The target is a bacterial EndoU nuclease domain-containing protein from Actinoplanes.

Target sequence: MRAALRFLRKTRKRARPDRMNPHFTTHTIGGGHVRPGQPKGSGYHYRPGGDDFPDRRIVPGSKVTHPNGVYEAEPEFFDSTLNPPAGAWKPKAGNGGVSTFFPDDWTPAQVDNAVSGAFKDSTRVSGNKWIGTYNGVTIEGFYNQSGGFTHGWPVP

Starting binder sequence: SEEEVTRQFLLSIVEEMAAAPSPEMQRGYLRMLRRVRKLYGVAEEDFNEFLAYYAKEFGIDLQ

Backbone model:
Amino acid sequence: MRAALRFLRKTRKRARPDRMNPHFTTHTIGGGHVRPGQPKGSGYHYRPGGDDFPDRRIVPGSKVTHPNGVYEAEPEFFDSTLNPPAGAWKPKAGNGGVSTFFPDDWTPAQVDNAVSGAFKDSTRVSGNKWIGTYNGVTIEGFYNQSGGFTHGWPVP
Amino acid sequence: SEEEVTRQFLLSIVEEMAAAPSPEMQRGYLRMLRRVRKLYGVAEEDFNEFLAYYAKEFGIDLQ
Repeated sequence: MRAALRFLRKTRKRARPDRMNPHFTTHTIGGGHVRPGQPKGSGYHYRPGGDDFPDRRIVPGSKVTHPNGVYEAEPEFFDSTLNPPAGAWKPKAGNGGVSTFFPDDWTPAQVDNAVSGAFKDSTRVSGNKWIGTYNGVTIEGFYNQSGGFTHGWPVP
Repeated sequence: SEEEVTRQFLLSIVEEMAAAPSPEMQRGYLRMLRRVRKLYGVAEEDFNEFLAYYAKEFGIDLQ
């Protein structure tokens, strides 16, 4: 089977937003609060290859890396509704303006495996939050309404 | 599988590109897609077929 055909067919077959897209993109990978009118800064936890997305970035010099490769940094989000039509960058509203990030050299699959793996043997911390570990990385996240998880983020 | 998660990650970027508030932002997402394709070793032919299919699905003009 050609790689092109397999890639296209699997993508079409696997484009279910409730497993990867809504949760993974919103909070672990893409930061679910980068769109205009989203004030919470609970997202943006992964920068593939160390690159920022077009509408979210970390403040230069804010990155503090821990021995396991997890780092903290200060995100900013682009809000196109501020100063129209130019828009403006605004700091993350929550958590003191700080996000934790998975190591930049992890692939998307490694991030997904880490969150899923940490959840598997996780324990409840408080309210709707769980905590677990995966390969020396502590990960927290939220439960969904069905006893699974919605997303997770690393804890340094 | 790693290939499946990579596809879902690329698709999530296409979805954000479709929702981009300006042509400049949309071009930024396209550049991001191309960098991620290179980073994870997706063949250019496979990527172009993927992108053409989903750009049509989401109503994105790639020209």

Every structure and outcome described here is a computational prediction, not a measurement.

## Step 1

What happens on mutating the binder's valine 5 to asparagine, glutamate 15 to tyrosine and tyrosine 29 to valine?

Result: The design scores below the starting baseline. Asn5 trades packing against target Pro108 and Ala109 for a hydrogen bond to Asp112, and Val29 cannot keep the bond to target Asp55. Tyr15 reaches target His23, apparently without compensating.

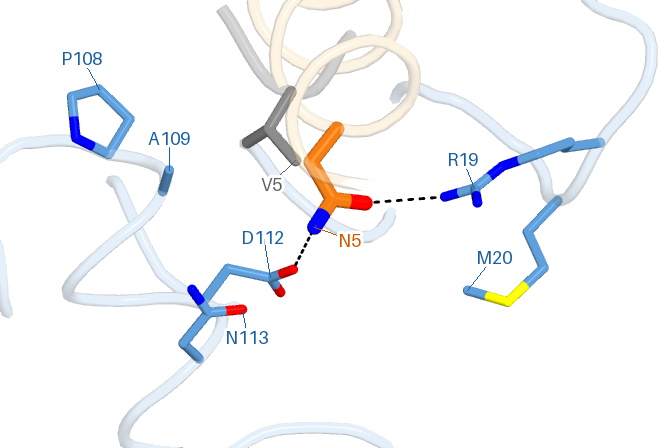
Valine 5 to asparagine near target Pro108, Ala109 and Asp112, with the old side chain gray, the new orange and target residues blue. Only one of the repeated predictions is pictured each time, with dashes for its possible hydrogen bonds; a bond that most other predictions lack is treated as absent in the text.

## Step 2

Does mutating the binder's glycine 28 to alanine matter?

Result: The modelled interface improves greatly, making this the baseline. Glycine only grazes target Pro54, whereas alanine rests against it. The added methyl probably fills a small gap and may also steady the second helix.

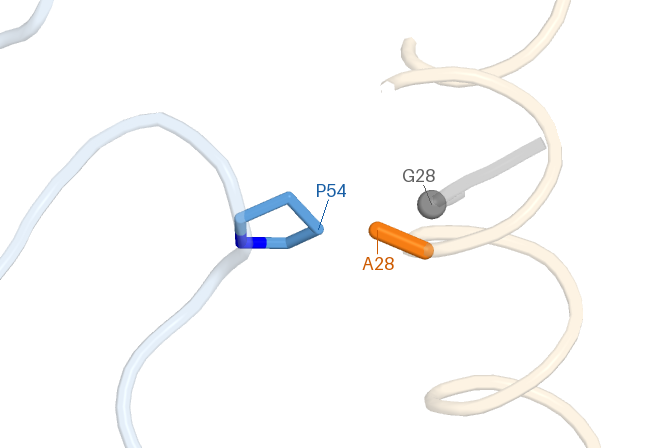
Glycine 28 to alanine beside target Pro54.

## Step 3

How does the binder take glutamate 2 to arginine, valine 5 to isoleucine and glutamate 45 to arginine?

Result: It scores below the baseline. Arg2 still meets target Ala109, Ile5 loses valine's contact with target Phe24, and Arg45 has no lasting partner. These small differences leave the cause unclear.

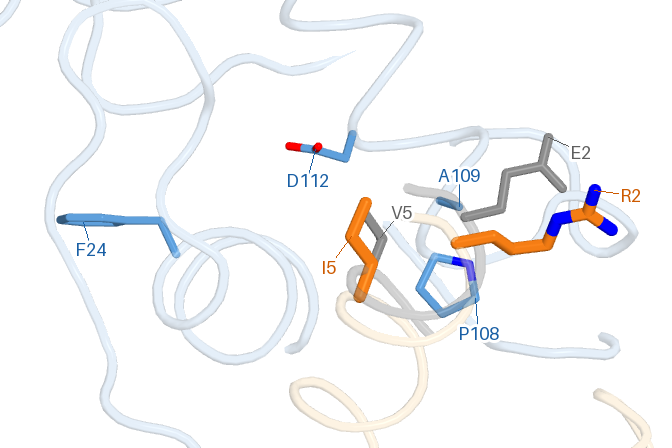
Valine 5 to isoleucine and glutamate 2 to arginine near target Phe24, Pro108 and Ala109.

## Step 4

What about the binder's methionine 32 to phenylalanine?

Result: The design scores about level, so the baseline stays. The ring keeps target Pro48 and Phe53 and adds Asp51, Asp52 and Pro54, while binder Arg7 loses its hydrogen bond to target Thr11. Broader contact is no guarantee of improvement.

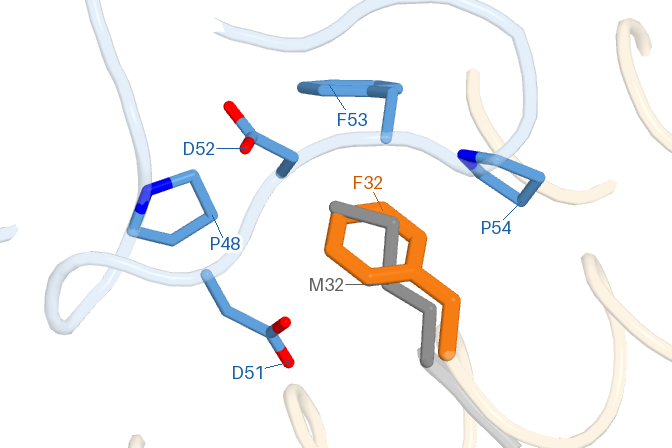
Methionine 32 to phenylalanine among target Pro48, Phe53 and Pro54.

## Step 5

What follows from the binder mutations glutamate 4 to tyrosine, methionine 25 to isoleucine and glutamate 49 to isoleucine?

Result: The modelled interface deteriorates. Tyr4 bonds to the backbone of target Arg14, but Ile25 keeps only target Phe78, losing Pro54 and Asp55. Branched isoleucine may lack methionine's reach.

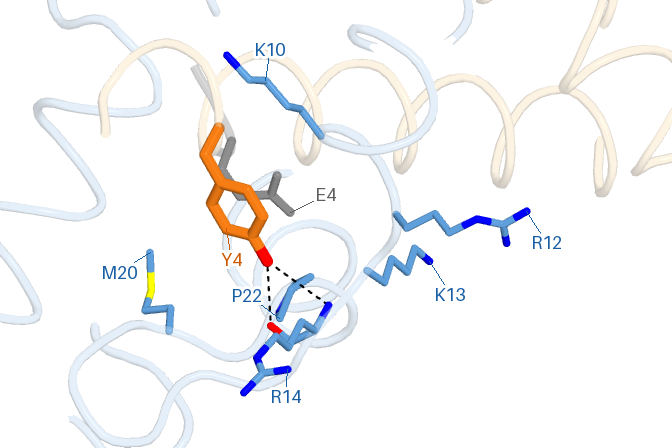
Glutamate 4 to tyrosine near target Lys10 and Arg14.

## Step 6

How does the binder fare with arginine 7 to glutamine, glutamate 49 to lysine and phenylalanine 50 to asparagine?

Result: It scores below the baseline. The binder shifts, and these positions release the target helix carrying Ala4, Phe7 and Thr11. Small, polar asparagine is probably a poor substitute for a ring against target Phe7.

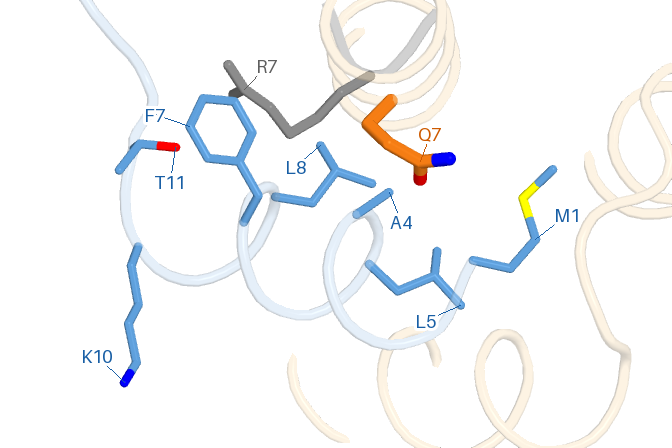
Arginine 7 to glutamine near target Phe7 and Thr11.

## Step 7

What does the binder's phenylalanine 9 to tryptophan do?

Result: The modelled interface deteriorates. Trp9 gains target Thr25 and Thr26 but gives up Ile29, Pro48 and Phe53, suggesting that the larger ring fits this hydrophobic patch poorly.

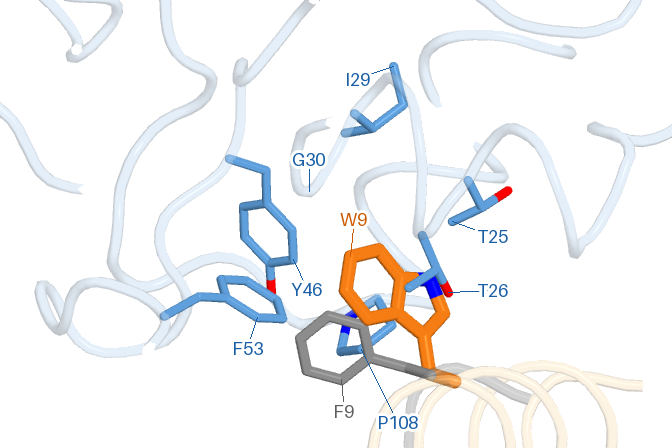
Phenylalanine 9 to tryptophan among target Thr25, Ile29 and Tyr46.

## Step 8

And the binder's phenylalanine 9 to tyrosine, with tyrosine 29 to phenylalanine and glutamate 49 to glutamine?

Result: This scores below the baseline. With a hydroxyl added, position 9 loses target Ile29 and Phe53. With one removed, position 29 loses its bond to target Asp55. Either could contribute.

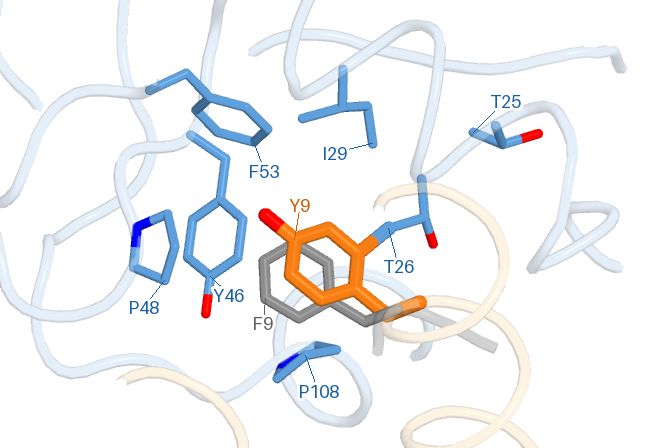
Phenylalanine 9 to tyrosine among target Tyr46, Pro48 and Pro108.

## Step 9

What if the binder carries glutamate 4 to aspartate, arginine 7 to serine and glutamine 8 to threonine?

Result: It roughly ties the baseline, which stays. In a shifted position, Ser7 meets target Leu8 instead of Phe7 and Thr11, and Thr8 finds target Phe24. Gains and losses seem to balance.

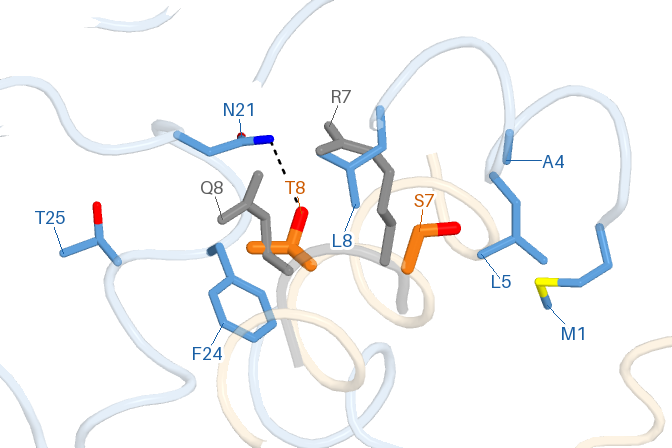
Arginine 7 to serine and glutamine 8 to threonine near target Leu8 and Phe24.

## Step 10

What does the binder's glutamate 49 to lysine do alone?

Result: Little changes, and the baseline holds. Packing against target Ala4 gives way to a glancing contact with Leu8. This tolerance points to the other mutations, or the combination, as the trouble in step 6.

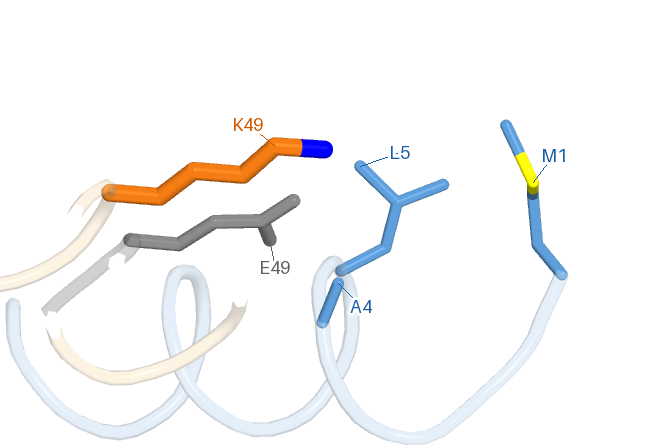
Glutamate 49 to lysine near target Met1, Ala4 and Leu5.

## Step 11

Where do glutamate 4 to aspartate, arginine 35 to histidine and tyrosine 53 to glutamate leave the binder?

Result: It scores far below the baseline. His35 replaces a salt bridge to target Asp51 with a hydrogen bond, and binder Glu53 loses the ring's packing against target Leu8 and Arg12. The binder also moves, so blame is hard to assign.

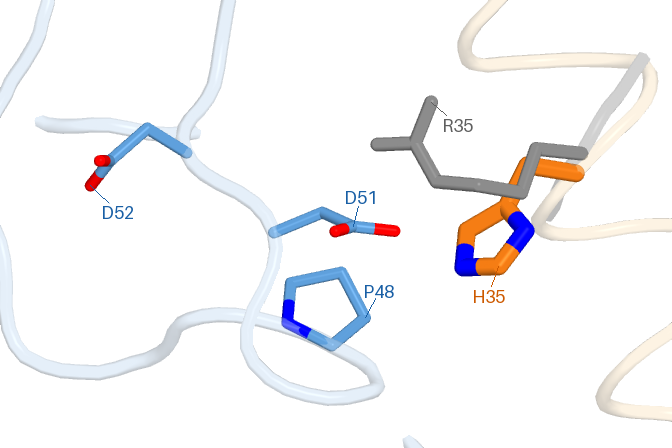
Arginine 35 to histidine beside target Asp51.

## Step 12

What comes of the binder's phenylalanine 50 to tyrosine?

Result: The modelled interface deteriorates. Tyr50 keeps target Phe7 and adds Leu8, so the contacts offer no explanation. A hydroxyl may be costly in these nonpolar surroundings.

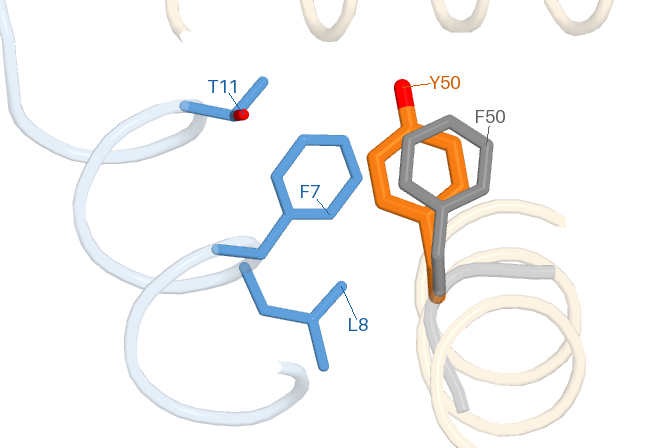
Phenylalanine 50 to tyrosine near target Phe7, Leu8 and Thr11.

## Step 13

How does the binder respond to arginine 7 to proline, phenylalanine 9 to alanine and glutamate 45 to asparagine?

Result: It scores far below the baseline and cannot be reliably placed on the target. Proline may disrupt the first helix, while alanine removes the ring that met target Ile29, Tyr46 and Pro108.

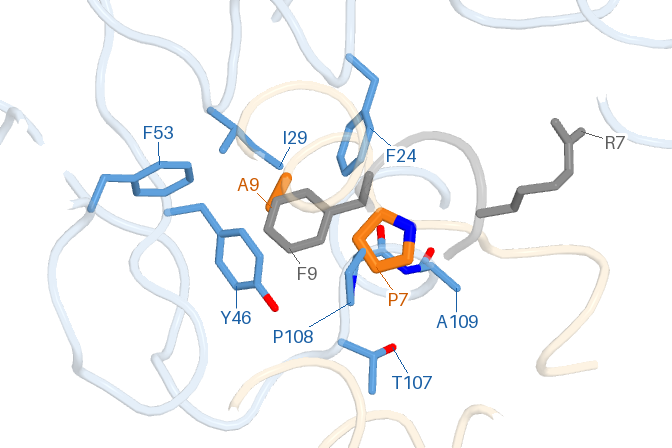
Arginine 7 to proline and phenylalanine 9 to alanine, overlaid on the earlier design's pose near target Ile29 and Pro108.

## Step 14

What about the binder's glutamate 16 to glutamine, methionine 32 to phenylalanine and glutamate 49 to arginine?

Result: The design scores above the baseline and replaces it. Glu16 forms a salt bridge with target Arg56 but lies near the negative Asp55. Neutral Gln16 hydrogen-bonds to target Arg56 and the Gly30 backbone, plausibly relieving repulsion. Phe32 again spreads over the target loop, and Arg49 has no stable contact. Gln16 is a likely contributor, though untested alone.

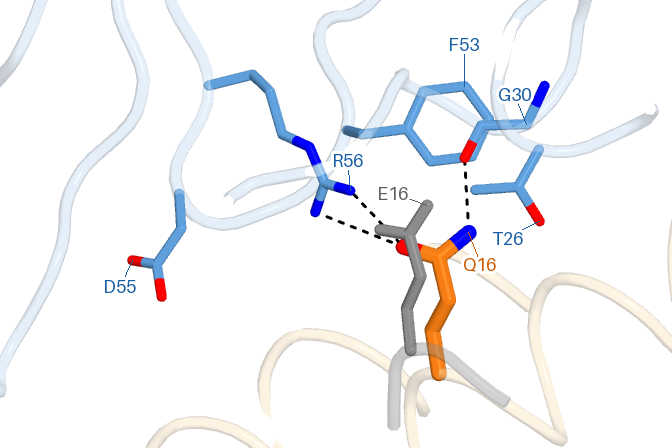
Glutamate 16 to glutamine near target Gly30, Asp55 and Arg56.

## Step 15

Do the binder mutations glutamate 4 to glutamine, arginine 7 to alanine and tyrosine 54 to glutamate make a difference?

Result: The design scores about the same, and the baseline remains. Binder Glu54 loses the ring's hold on target Phe7 and Leu8, but the binder shifts and Ala7 settles against target Ala4, Leu5 and Leu8, perhaps compensating.

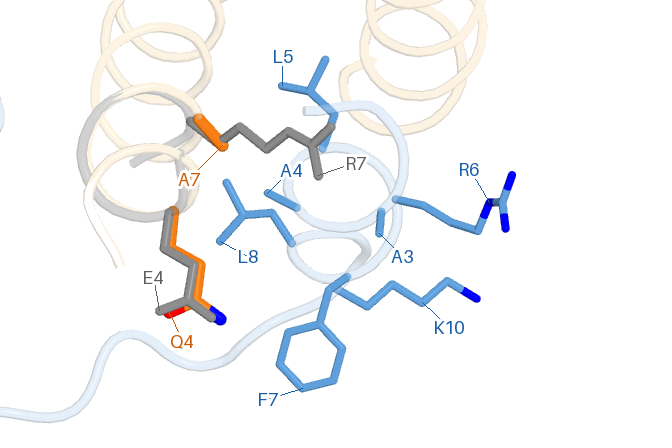
Arginine 7 to alanine and glutamate 4 to glutamine near target Ala4, Phe7 and Leu8.

## Step 16

How do phenylalanine 9 to leucine, alanine 43 to proline and glutamate 57 to lysine affect the binder?

Result: The modelled interface improves, giving a new baseline. Leu9 keeps only target Ile29 and Pro108, but the binder resettles and its Tyr29 regains a bond to target Asp55 lost in step 14. Leucine may allow better seating, although Pro43 and Lys57, neither in steady contact, could act indirectly.

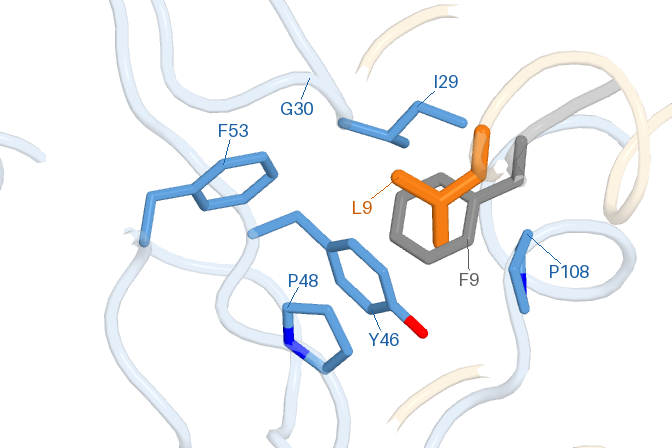
Phenylalanine 9 to leucine near target Ile29 and Pro108.

## Step 17

What is the effect of the binder's arginine 35 to alanine?

Result: The design scores level with the baseline, which is kept. The salt bridge to target Asp51 disappears, so it seems to contribute little, as is common for charge pairs exposed to water.

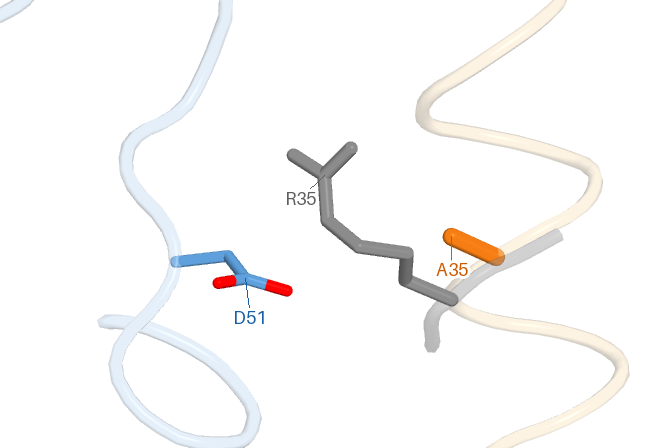
Arginine 35 to alanine beside target Asp51.

## Step 18

What happens with the binder's glutamine 8 to arginine, glutamine 16 to isoleucine and leucine 39 to tyrosine?

Result: The modelled interface deteriorates sharply. Arg8 gains a salt bridge to target Asp112 but approaches the positive Arg19. Ile16 forfeits the bonds to target Gly30 and Arg56, and Tyr39 meets target Gly49 instead of Pro48. Any of these could be costly.

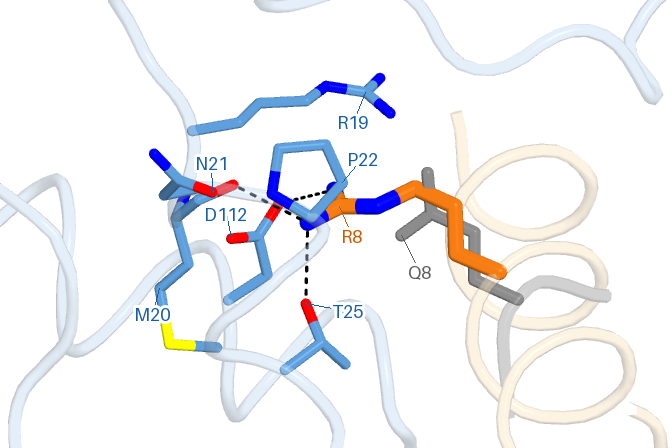
Glutamine 8 to arginine near target Arg19, Met20 and Asp112.

## Step 19

How does the binder do with arginine 7 to glutamine, leucine 39 to alanine and tyrosine 40 to phenylalanine?

Result: It scores far below the baseline. Ala39 no longer reaches target Pro48, Phe40 lacks the hydroxyl for target Tyr46, and Gln7 drops a bond to the backbone of target Lys10. Since position 7 tolerates change in steps 9 and 15, suspicion falls on the other two.

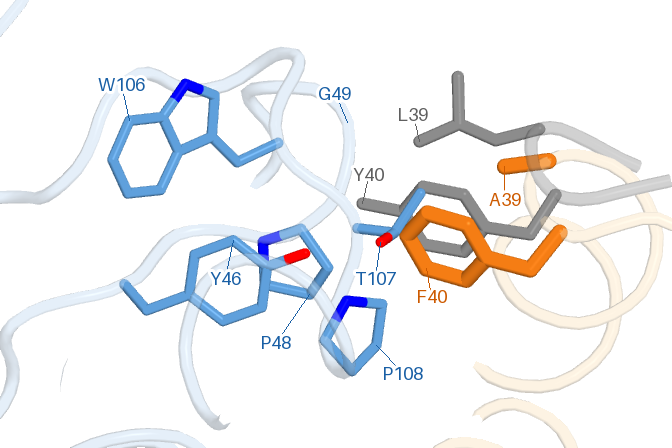
Tyrosine 40 to phenylalanine and leucine 39 to alanine near target Tyr46 and Pro48.

## What the predictions favor

The best design comes from step 16 and scores far above the start, with a confidently predicted interface. It carries forward Leu9, Gln16, Ala28, Phe32, Pro43, Arg49 and Lys57.

Final binder sequence: SEEEVTRQLLLSIVEQMAAAPSPEMQRAYLRFLRRVRKLYGVPEEDFNRFLAYYAKKFGIDLQ

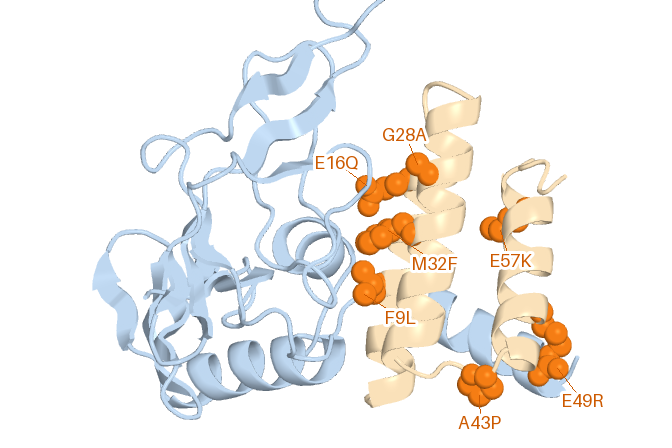
The final complex, with the target pale blue, the binder pale orange and mutated side chains as orange spheres.

The predictions favor close nonpolar packing along the target loop from Pro48 to Pro54. Binder Ala28 is the only isolated gain, with Met25, Phe32 and Leu39 covering the same loop. Binder Val5 and Leu9 supply moderately sized hydrophobic groups around target Pro108.

The favored polar partners, inferred from combined mutations, are neutral: binder Gln16 for target Gly30 and Arg56, Tyr29 for target Asp55 and Arg56, and Tyr40 for target Tyr46. The charges at binder positions 35 and 49 appear to matter little.

In the binder, the predictions disfavor glycine at 28, tryptophan at 9 and tyrosine in place of Phe50. Less directly, they caution against proline within the first helix, resizing Leu39, and removing the hydroxyls of Tyr29 and Tyr40.